Designing a nanobody against a cockroach thioesterase

The target is an acyl-coenzyme A thioesterase 13-like protein from the American cockroach, Periplaneta americana. The site is a largely hydrophobic helical surface bordered by charged residues and loops. All structures and outcomes here come from computation, and none has been measured.

Target sequence: MSRNGLKFMESLFKKLVTAKDIDRVLENVKITNVGEGSLQAELLLAPEHQNKRGTLHGGMTATLVDMLSTMALMTHEVGVPGVTVDLHISYLKTATTGETVVIDCNTLKAGKSLAFLDIELKMKETGKLIAKASHTKHIGSV

Starting nanobody: QVQLQESGGGLVQAGGSLRLSCAASGSNFRMKLVGWYRQAPGKQREFVAISFKGLIKYAGSVKGRFTISRDNAKNTVYLQMNSLEPEDTAVYYCNVNDEGDDYWGQGTQVTVSA

Predicted complex (target, then binder):
């Protein structure tokens, strides 16, 4: 994916998050890099992203993982949106309003039937791991 | 230069159906983000449907009634509109986003009478 690949994925992302459905919770996510089967994004945490304890909501983390890793897969030559088979998230460190989270998504393998995606959430300022996820998607035609 | 030509608009009674077509010349729809938008009098252009690599998304107001599809061999994108309502009255525009640049057709008028 070229320099135009980032511009294209930003255009696609904007259209997806302005459709006034659940994806709009990601409206302030900024895509920062796009490769072949890979995508990096950032989110400045705000109060609407928090749980009742004032830290990044686990459900918000899952939504970031689900949507952004699917977009990363779509940058892969054979990648299509597919259907989630398995999503596993380890929550390792809390993050709070005012901190910036970096989301790194990589396609480990995209076969005929299954795609395997790796996702890491890190604190931008320290590089420390906030969450680690694995996402398996069915991408076969049947 | 991508050029887009919409067709299939017209006058239809509420509850009826129309199928819009959008043909491309100078390029094709393969591996590109395609969509339909509409603009009613006095309103801003609004999203109706988009499609990219099997990802399909609809505006809430048309979900279940409208279907976007494409035929890459004919270089054509379709919008099947069922159960039309007067609120669907608008000029409908075909769109393709090619490497981040948007290209638009001239639009086709759809008018739904009560």
């Amino acid at each position: 994916m070229s320099r135009n690949g980032l511009k294209f994925m930003e255009s696609l992302f904007k259209k997806l998050v302005t459709a006034k459905d659940i994806d709009r919770v990601l409206e302030n996510v900024k895509i920062t890099n796009v490769g072949e089967g890979s995508l990096q994004a950032e989110l400045l945490l705000a109060p609407e992203h928090q749980n009742k304890r004032g830290t990044l909501h686990g459900g918000m983390t899952a939504t970031l993982v689900d949507m952004l890793s699917t977009m990363a897969l779509m940058t892969h030559e054979v990648g299509v949106p597919g259907v989630t088979v398995d999503l596993h998230i380890s929550y390792l460190k809390t993050a709070t309003t005012g901190e910036t989270v970096v989301i790194d998504c990589n396609t480990l393998k995209a076969g005929k039937s299954l795609a395997f995606l790796d996702i890491e959430l890190k604190m931008k300022e320290t590089g420390k791991l906030i969450a680690k996820a694995s996402h398996t998607k069915h991408i076969g035609s049947v | 230069q991508v050029q887009l030509q919409e067709s299939g608009g017209g006058l239809v009674q509420a509850g009826g159906s129309l199928r819009l077509s959008c043909a491309a010349s100078g390029s094709n729809f393969r591996m590109k983000l395609v969509g339909w938008y509409r603009q009613a009098p006095g309103k801003q252009r609004e999203f109706v449907a988009i499609s990219f690599k099997g990802l399909i998304k609809y505006a809430g107001s048309v979900k279940g009634r409208f279907t976007i599809s494409r035929d890459n061999a004919k270089n054509t994108v379709y919008l099947q509109m069922n159960s039309l309502e007067p609120e669907d009255t608008a000029v409908y525009y075909c769109n393709v986003n090619d490497e981040g640049d948007d290209y638009w057709g001239q639009g086709t008028q759809v008018t739904v009478s009560a």

Numbering runs sequentially along each chain, without an antibody scheme. Mutations are always in the nanobody, and each variant is compared with the parent sequence, the best design so far.

What does Leu33Ile + Phe52Trp + Gly100Tyr do to the starting nanobody? The variant is a far poorer predicted binder. In the parent, CDR1's Leu33 and CDR2's Phe52 both rest on target Phe8 and Leu12, while CDR3's Gly100 skims the same helix. The variant has no reliable modelled pose. Altered branching or added bulk could spoil the fit, but no single mutation can be blamed.

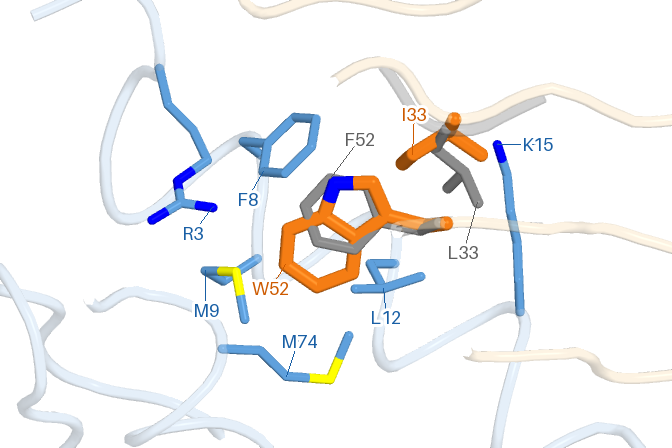
Phe52Trp and Leu33Ile near target Phe8, Leu12, Lys15 and Met74, with old side chains gray, new ones orange and target residues blue. Throughout, dashed lines are the polar contacts of just the one model drawn; the text goes by what most predictions agree on, which may be fewer bonds.

How does Gly54Tyr in CDR2 fare? It is expected to be a weaker binder. The glycine only grazes target Pro81, whereas tyrosine lies against target Val80. Small contacts appear elsewhere, but the nanobody's Lys53 loses its hydrogen bond to the backbone of target His76. The loop may need glycine's flexibility to position its neighbor.

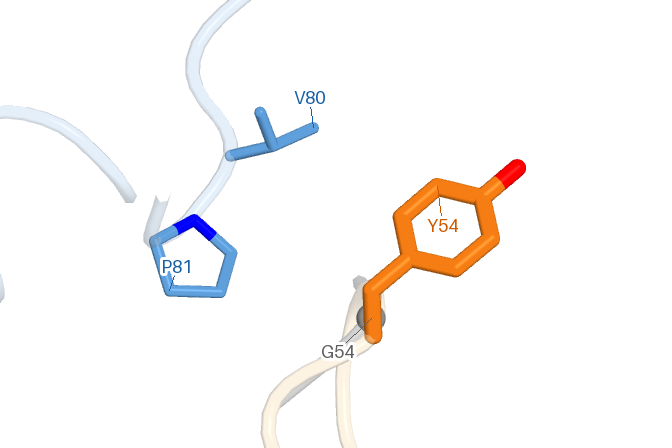
Gly54Tyr beside target Val80 and Pro81.

What follows from Phe52Val + Leu55Gly + Asp102Glu? A much weaker binder is expected. The first two mutations shrink CDR2 side chains that cover target Phe8, Leu12, Leu16, Met74 and Pro81. The third lengthens a CDR3 acid paired with target Lys15. No dependable pose emerges; lost hydrophobic coverage is a plausible cause, though the effects cannot be separated.

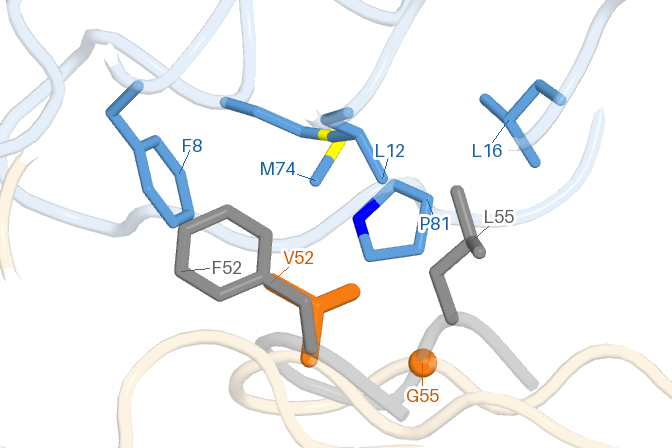
Phe52Val and Leu55Gly with target Phe8, Leu12, Leu16, Met74 and Pro81.

And Phe52Ile alone? This is a poorer predicted binder, and its placement on the target is uncertain. Isoleucine is hydrophobic too, but its short, branched shape probably cannot span target Phe8, Leu12 and Met74 as the flat ring does.

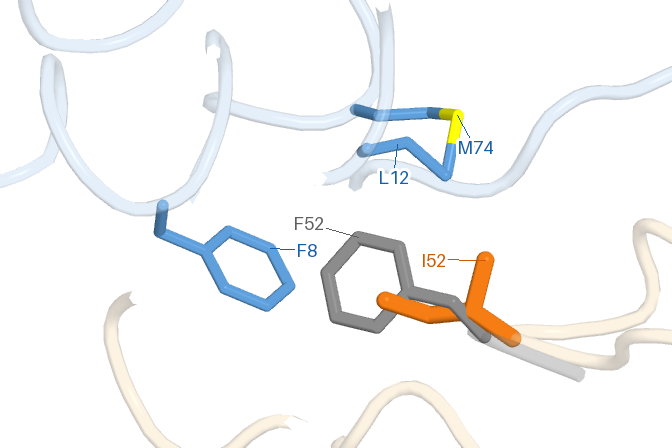
Phe52Ile with target Phe8, Leu12 and Met74.

Where does Lys53Glu + Leu55Ile + Asp102Glu lead? It gives a far poorer predicted binder. The parent's Lys53 hydrogen-bonds to the backbone of target Met74, His76 and Gly79. Lysine can donate to backbone carbonyls, which glutamate ordinarily cannot. That may explain the lack of a settled pose, although the subtler changes at 55 and 102 could contribute.

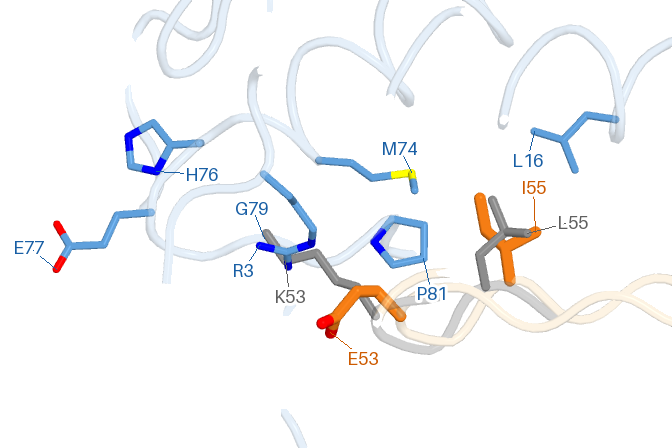
Lys53Glu and Leu55Ile near target Leu16, Met74, His76, Gly79 and Pro81.

What about Ile50Glu, at the start of CDR2? The variant is expected to be a much weaker binder. Ile50 makes only glancing contact with target Lys15 and Leu16. Glutamate might seem a partner for that lysine, yet no trustworthy pose results. Burying a charge beside the leucine may cost more than a salt bridge could repay.

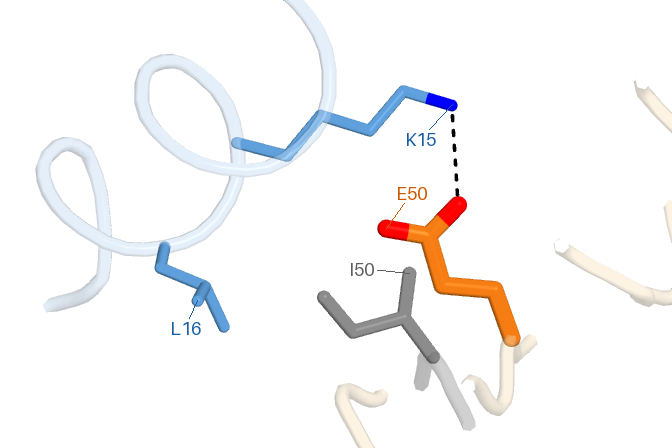
Ile50Glu beside target Lys15 and Leu16.

What is the effect of Lys53Asp + Lys57Glu + Gly100Gln? This combination is a far poorer predicted binder, with no clear binding arrangement. Besides replacing the hydrogen-bond donor at 53, it reverses the charge of CDR2's Lys57, which forms salt bridges with target Asp21 and Asp23. Repulsion there seems likely, but none of the mutations is isolated.

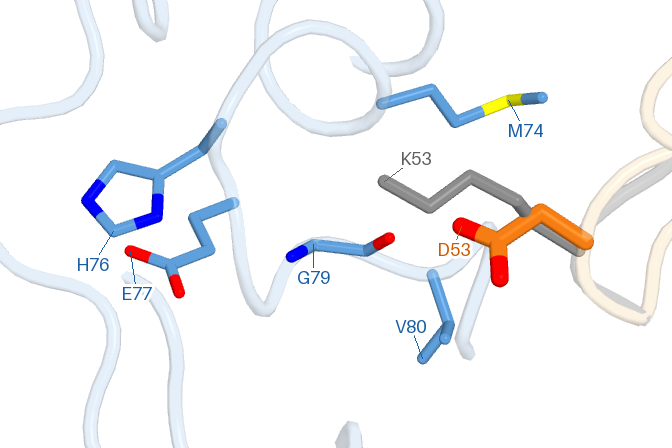
Lys53Asp near target Met74, His76 and Gly79, with the variant laid onto the earlier design's pose.

How does Asn28Tyr in CDR1 compare? It is a better predicted binder and becomes the parent sequence. The asparagine has no lasting contact with the target, while tyrosine settles against target Arg3, in the N-terminal loop. Aromatic rings pair well with arginine's flat, charged end, so this probably extends the interface at its edge.

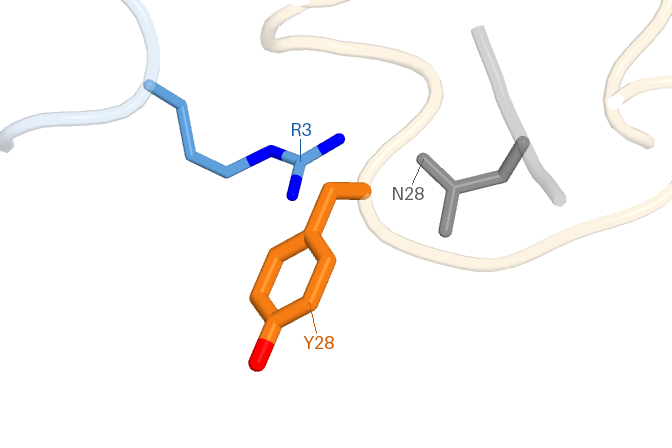
Asn28Tyr beside target Arg3, with the old binder laid onto the new pose.

With Tyr28 in place, what does Phe52Trp do? A stronger binder is expected, and the mutation is carried forward. Tryptophan keeps the contacts with target Phe8, Leu12 and Met74 and reaches Met9, though packing against Asn4 drops out. Its larger ring appears to fill this hydrophobic patch more fully. The first variant's setback therefore probably involved Leu33Ile or Gly100Tyr, although that parent also lacked Tyr28.

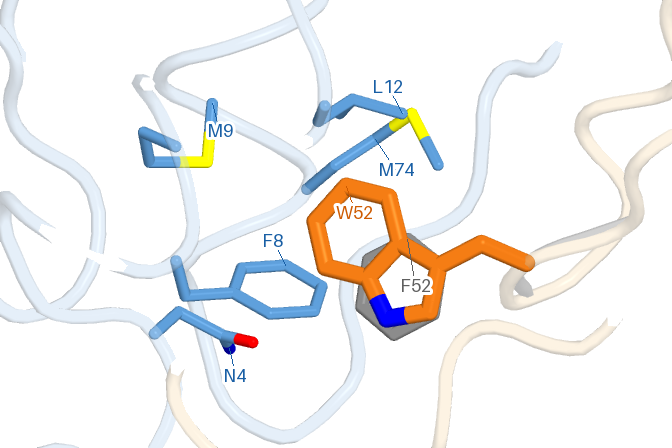
Phe52Trp with target Asn4, Phe8, Met9, Leu12 and Met74.

What happens with Lys32Tyr + Ile50Phe + Asn97Asp? The result is a better predicted binder, and all three mutations enter the parent sequence. CDR1's position 32 has no consistent target contact before or after. Phe50 presses on target Leu12, Lys15 and Leu16, which isoleucine only brushed. In CDR3, Asp97 turns marginal contacts into packing on target Phe8, a hydrogen bond to Ser11 and a salt bridge with Lys15.

Elsewhere, the nanobody's Tyr28 and Met31 engage target Arg3, and Met31's backbone bonds to target Asn4. Its Lys53 and Asn95 lose hydrogen bonds to target Gly79 and Lys15, respectively. Fuller packing and charge pairing could both help, but the credit belongs to the set.

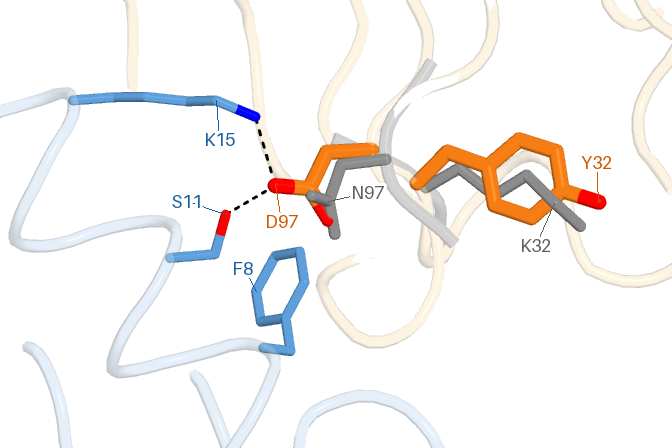
Asn97Asp and Lys32Tyr, shown with target Phe8, Ser11 and Lys15.

What does Lys57Leu bring? It makes a much poorer predicted binder. Leucine lies against target Leu16, Ala19 and Lys20, and a little packing is gained elsewhere. However, the salt bridges to target Asp21 and Asp23 disappear, as do hydrogen bonds from position 57 to target Leu16's backbone and from Trp52 to target Asn4. Hydrophobic contact seems a poor substitute for a positive charge beside these acids.

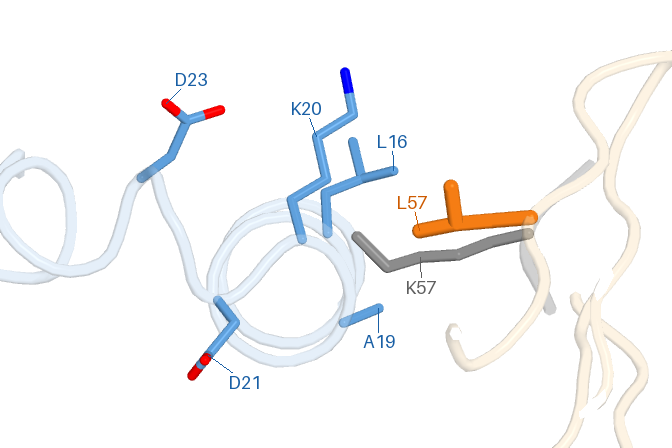
Lys57Leu with target Leu16, Ala19, Lys20, Asp21 and Asp23.

How does Trp52Met turn out? The variant is expected to be a far weaker binder, and it finds no convincing pose. The parent's tryptophan covers target Phe8, Met9, Leu12 and Met74 and now also hydrogen-bonds to Asn4. Slender, flexible methionine offers neither the broad face nor the ring NH. Together with Phe52Ile, this suggests a preference for an aromatic ring.

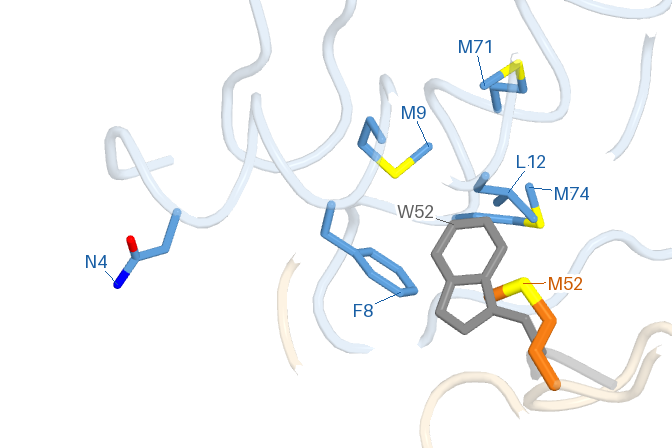
Trp52Met with target Asn4, Phe8, Met9, Leu12, Met71 and Met74.

What comes of Trp52Leu + Lys53Phe + Glu99Ser? Again the predicted binder is far poorer, and its pose is unresolved. The mutations remove the ring at 52, the amine at 53 that can bond to the target backbone, and a CDR3 acid paired with target Arg3. Trp52Met suggests that losing the ring could suffice, but the individual costs here are unknown.

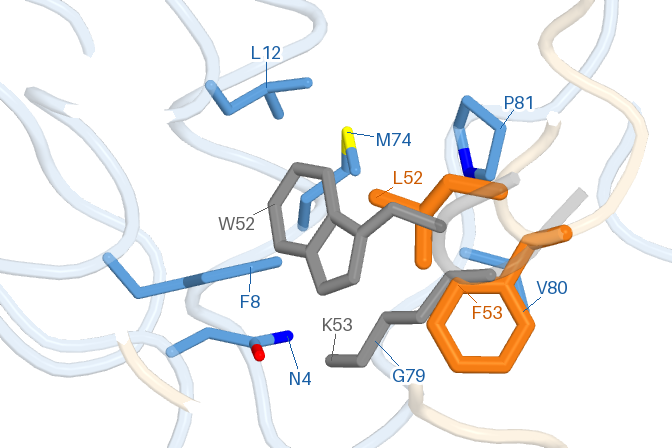
Trp52Leu and Lys53Phe near target Phe8, Leu12, Met74, Gly79 and Pro81.

What does Asp101His in CDR3 change? Predicted binding is about the same, so the parent sequence stays. Aspartate forms a salt bridge with target Lys7, whereas histidine holds no regular contact. That bridge apparently adds little, perhaps because water competes for both charges.

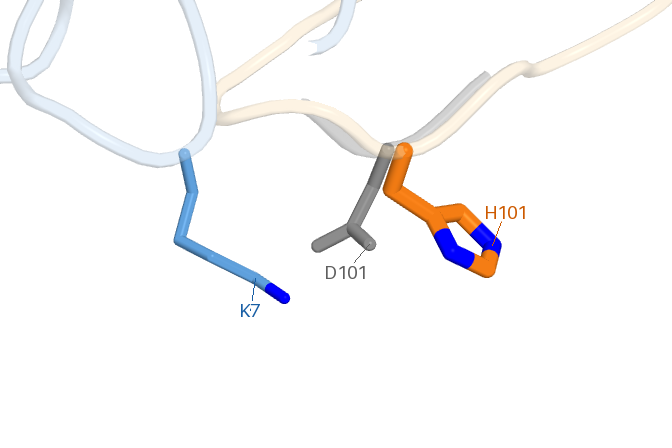
Asp101His beside target Lys7.

And Phe50Met? It is expected to be about as strong a binder as the parent, which is retained. Methionine keeps the packing on target Lys15 and Leu16 but gives up Leu12. Given the earlier glutamate result, position 50 seems to want a nonpolar side chain without needing a ring.

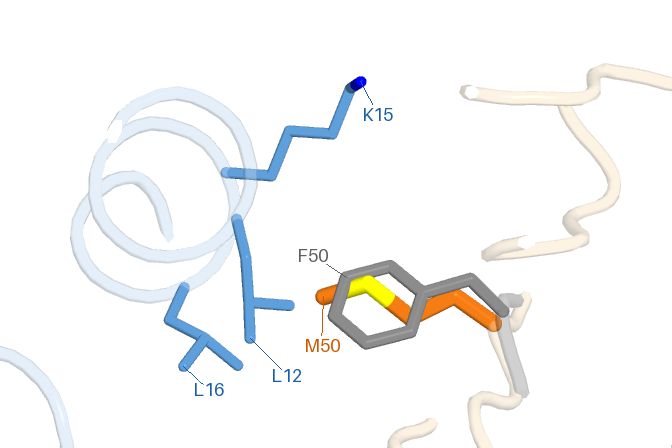
Phe50Met with target Leu12, Lys15 and Leu16.

What results from Leu33Pro + Asp97Thr + Asp98Glu? A much weaker binder is expected, with no credible pose. Proline constrains the backbone and replaces a leucine resting on target Phe8, Leu12 and Lys15. Threonine cannot keep Asp97's salt bridge to target Lys15, and glutamate lengthens a CDR3 acid paired with target Arg3. Any of these could contribute.

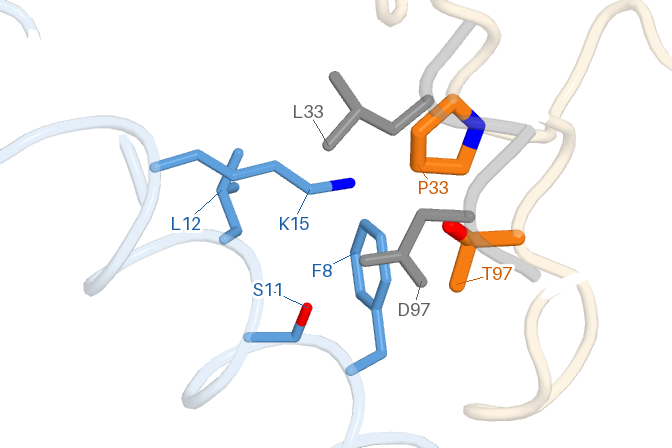
Asp97Thr and Leu33Pro with target Phe8, Ser11, Leu12 and Lys15.

The best design overall carries Asn28Tyr + Lys32Tyr + Ile50Phe + Phe52Trp + Asn97Asp. It is a far better predicted binder than the starting nanobody, and its interface is modelled with confidence.

Final sequence: QVQLQESGGGLVQAGGSLRLSCAASGSYFRMYLVGWYRQAPGKQREFVAFSWKGLIKYAGSVKGRFTISRDNAKNTVYLQMNSLEPEDTAVYYCNVDDEGDDYWGQGTQVTVSA

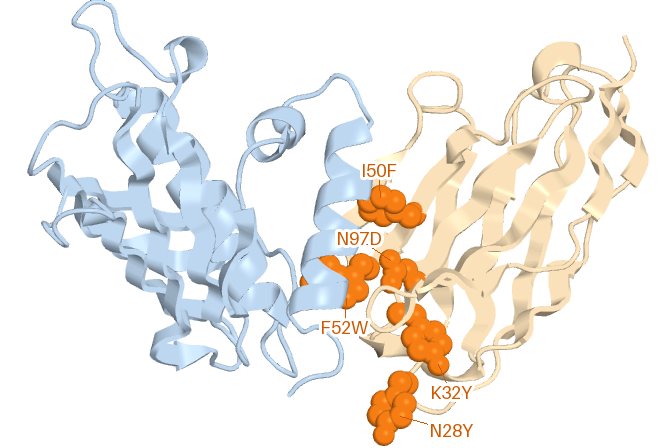
The whole final complex, with the target pale blue, the nanobody pale orange and side chains that differ from the start as orange spheres.

The predictions favor a nanobody that covers target Phe8, Met9, Leu12, Leu16 and Met74 with well-fitted hydrophobic side chains. That means an aromatic at 52, preferably tryptophan, and phenylalanine or methionine at 50, supported by Leu33 and Leu55, which were changed only in combinations.

Around this core, they favor Lys57 facing target Asp21 and Asp23, and Tyr28 against target Arg3. With less direct evidence, they support Lys53 as a donor to the target backbone, Asp97 and Asp102 beside target Lys15, and Asp98 and Glu99 beside target Arg3. The acid at 101 appears dispensable. They argue against nonaromatic residues at 52, an acid at 50, tyrosine in place of Gly54, and trading the charge at 57 for extra packing.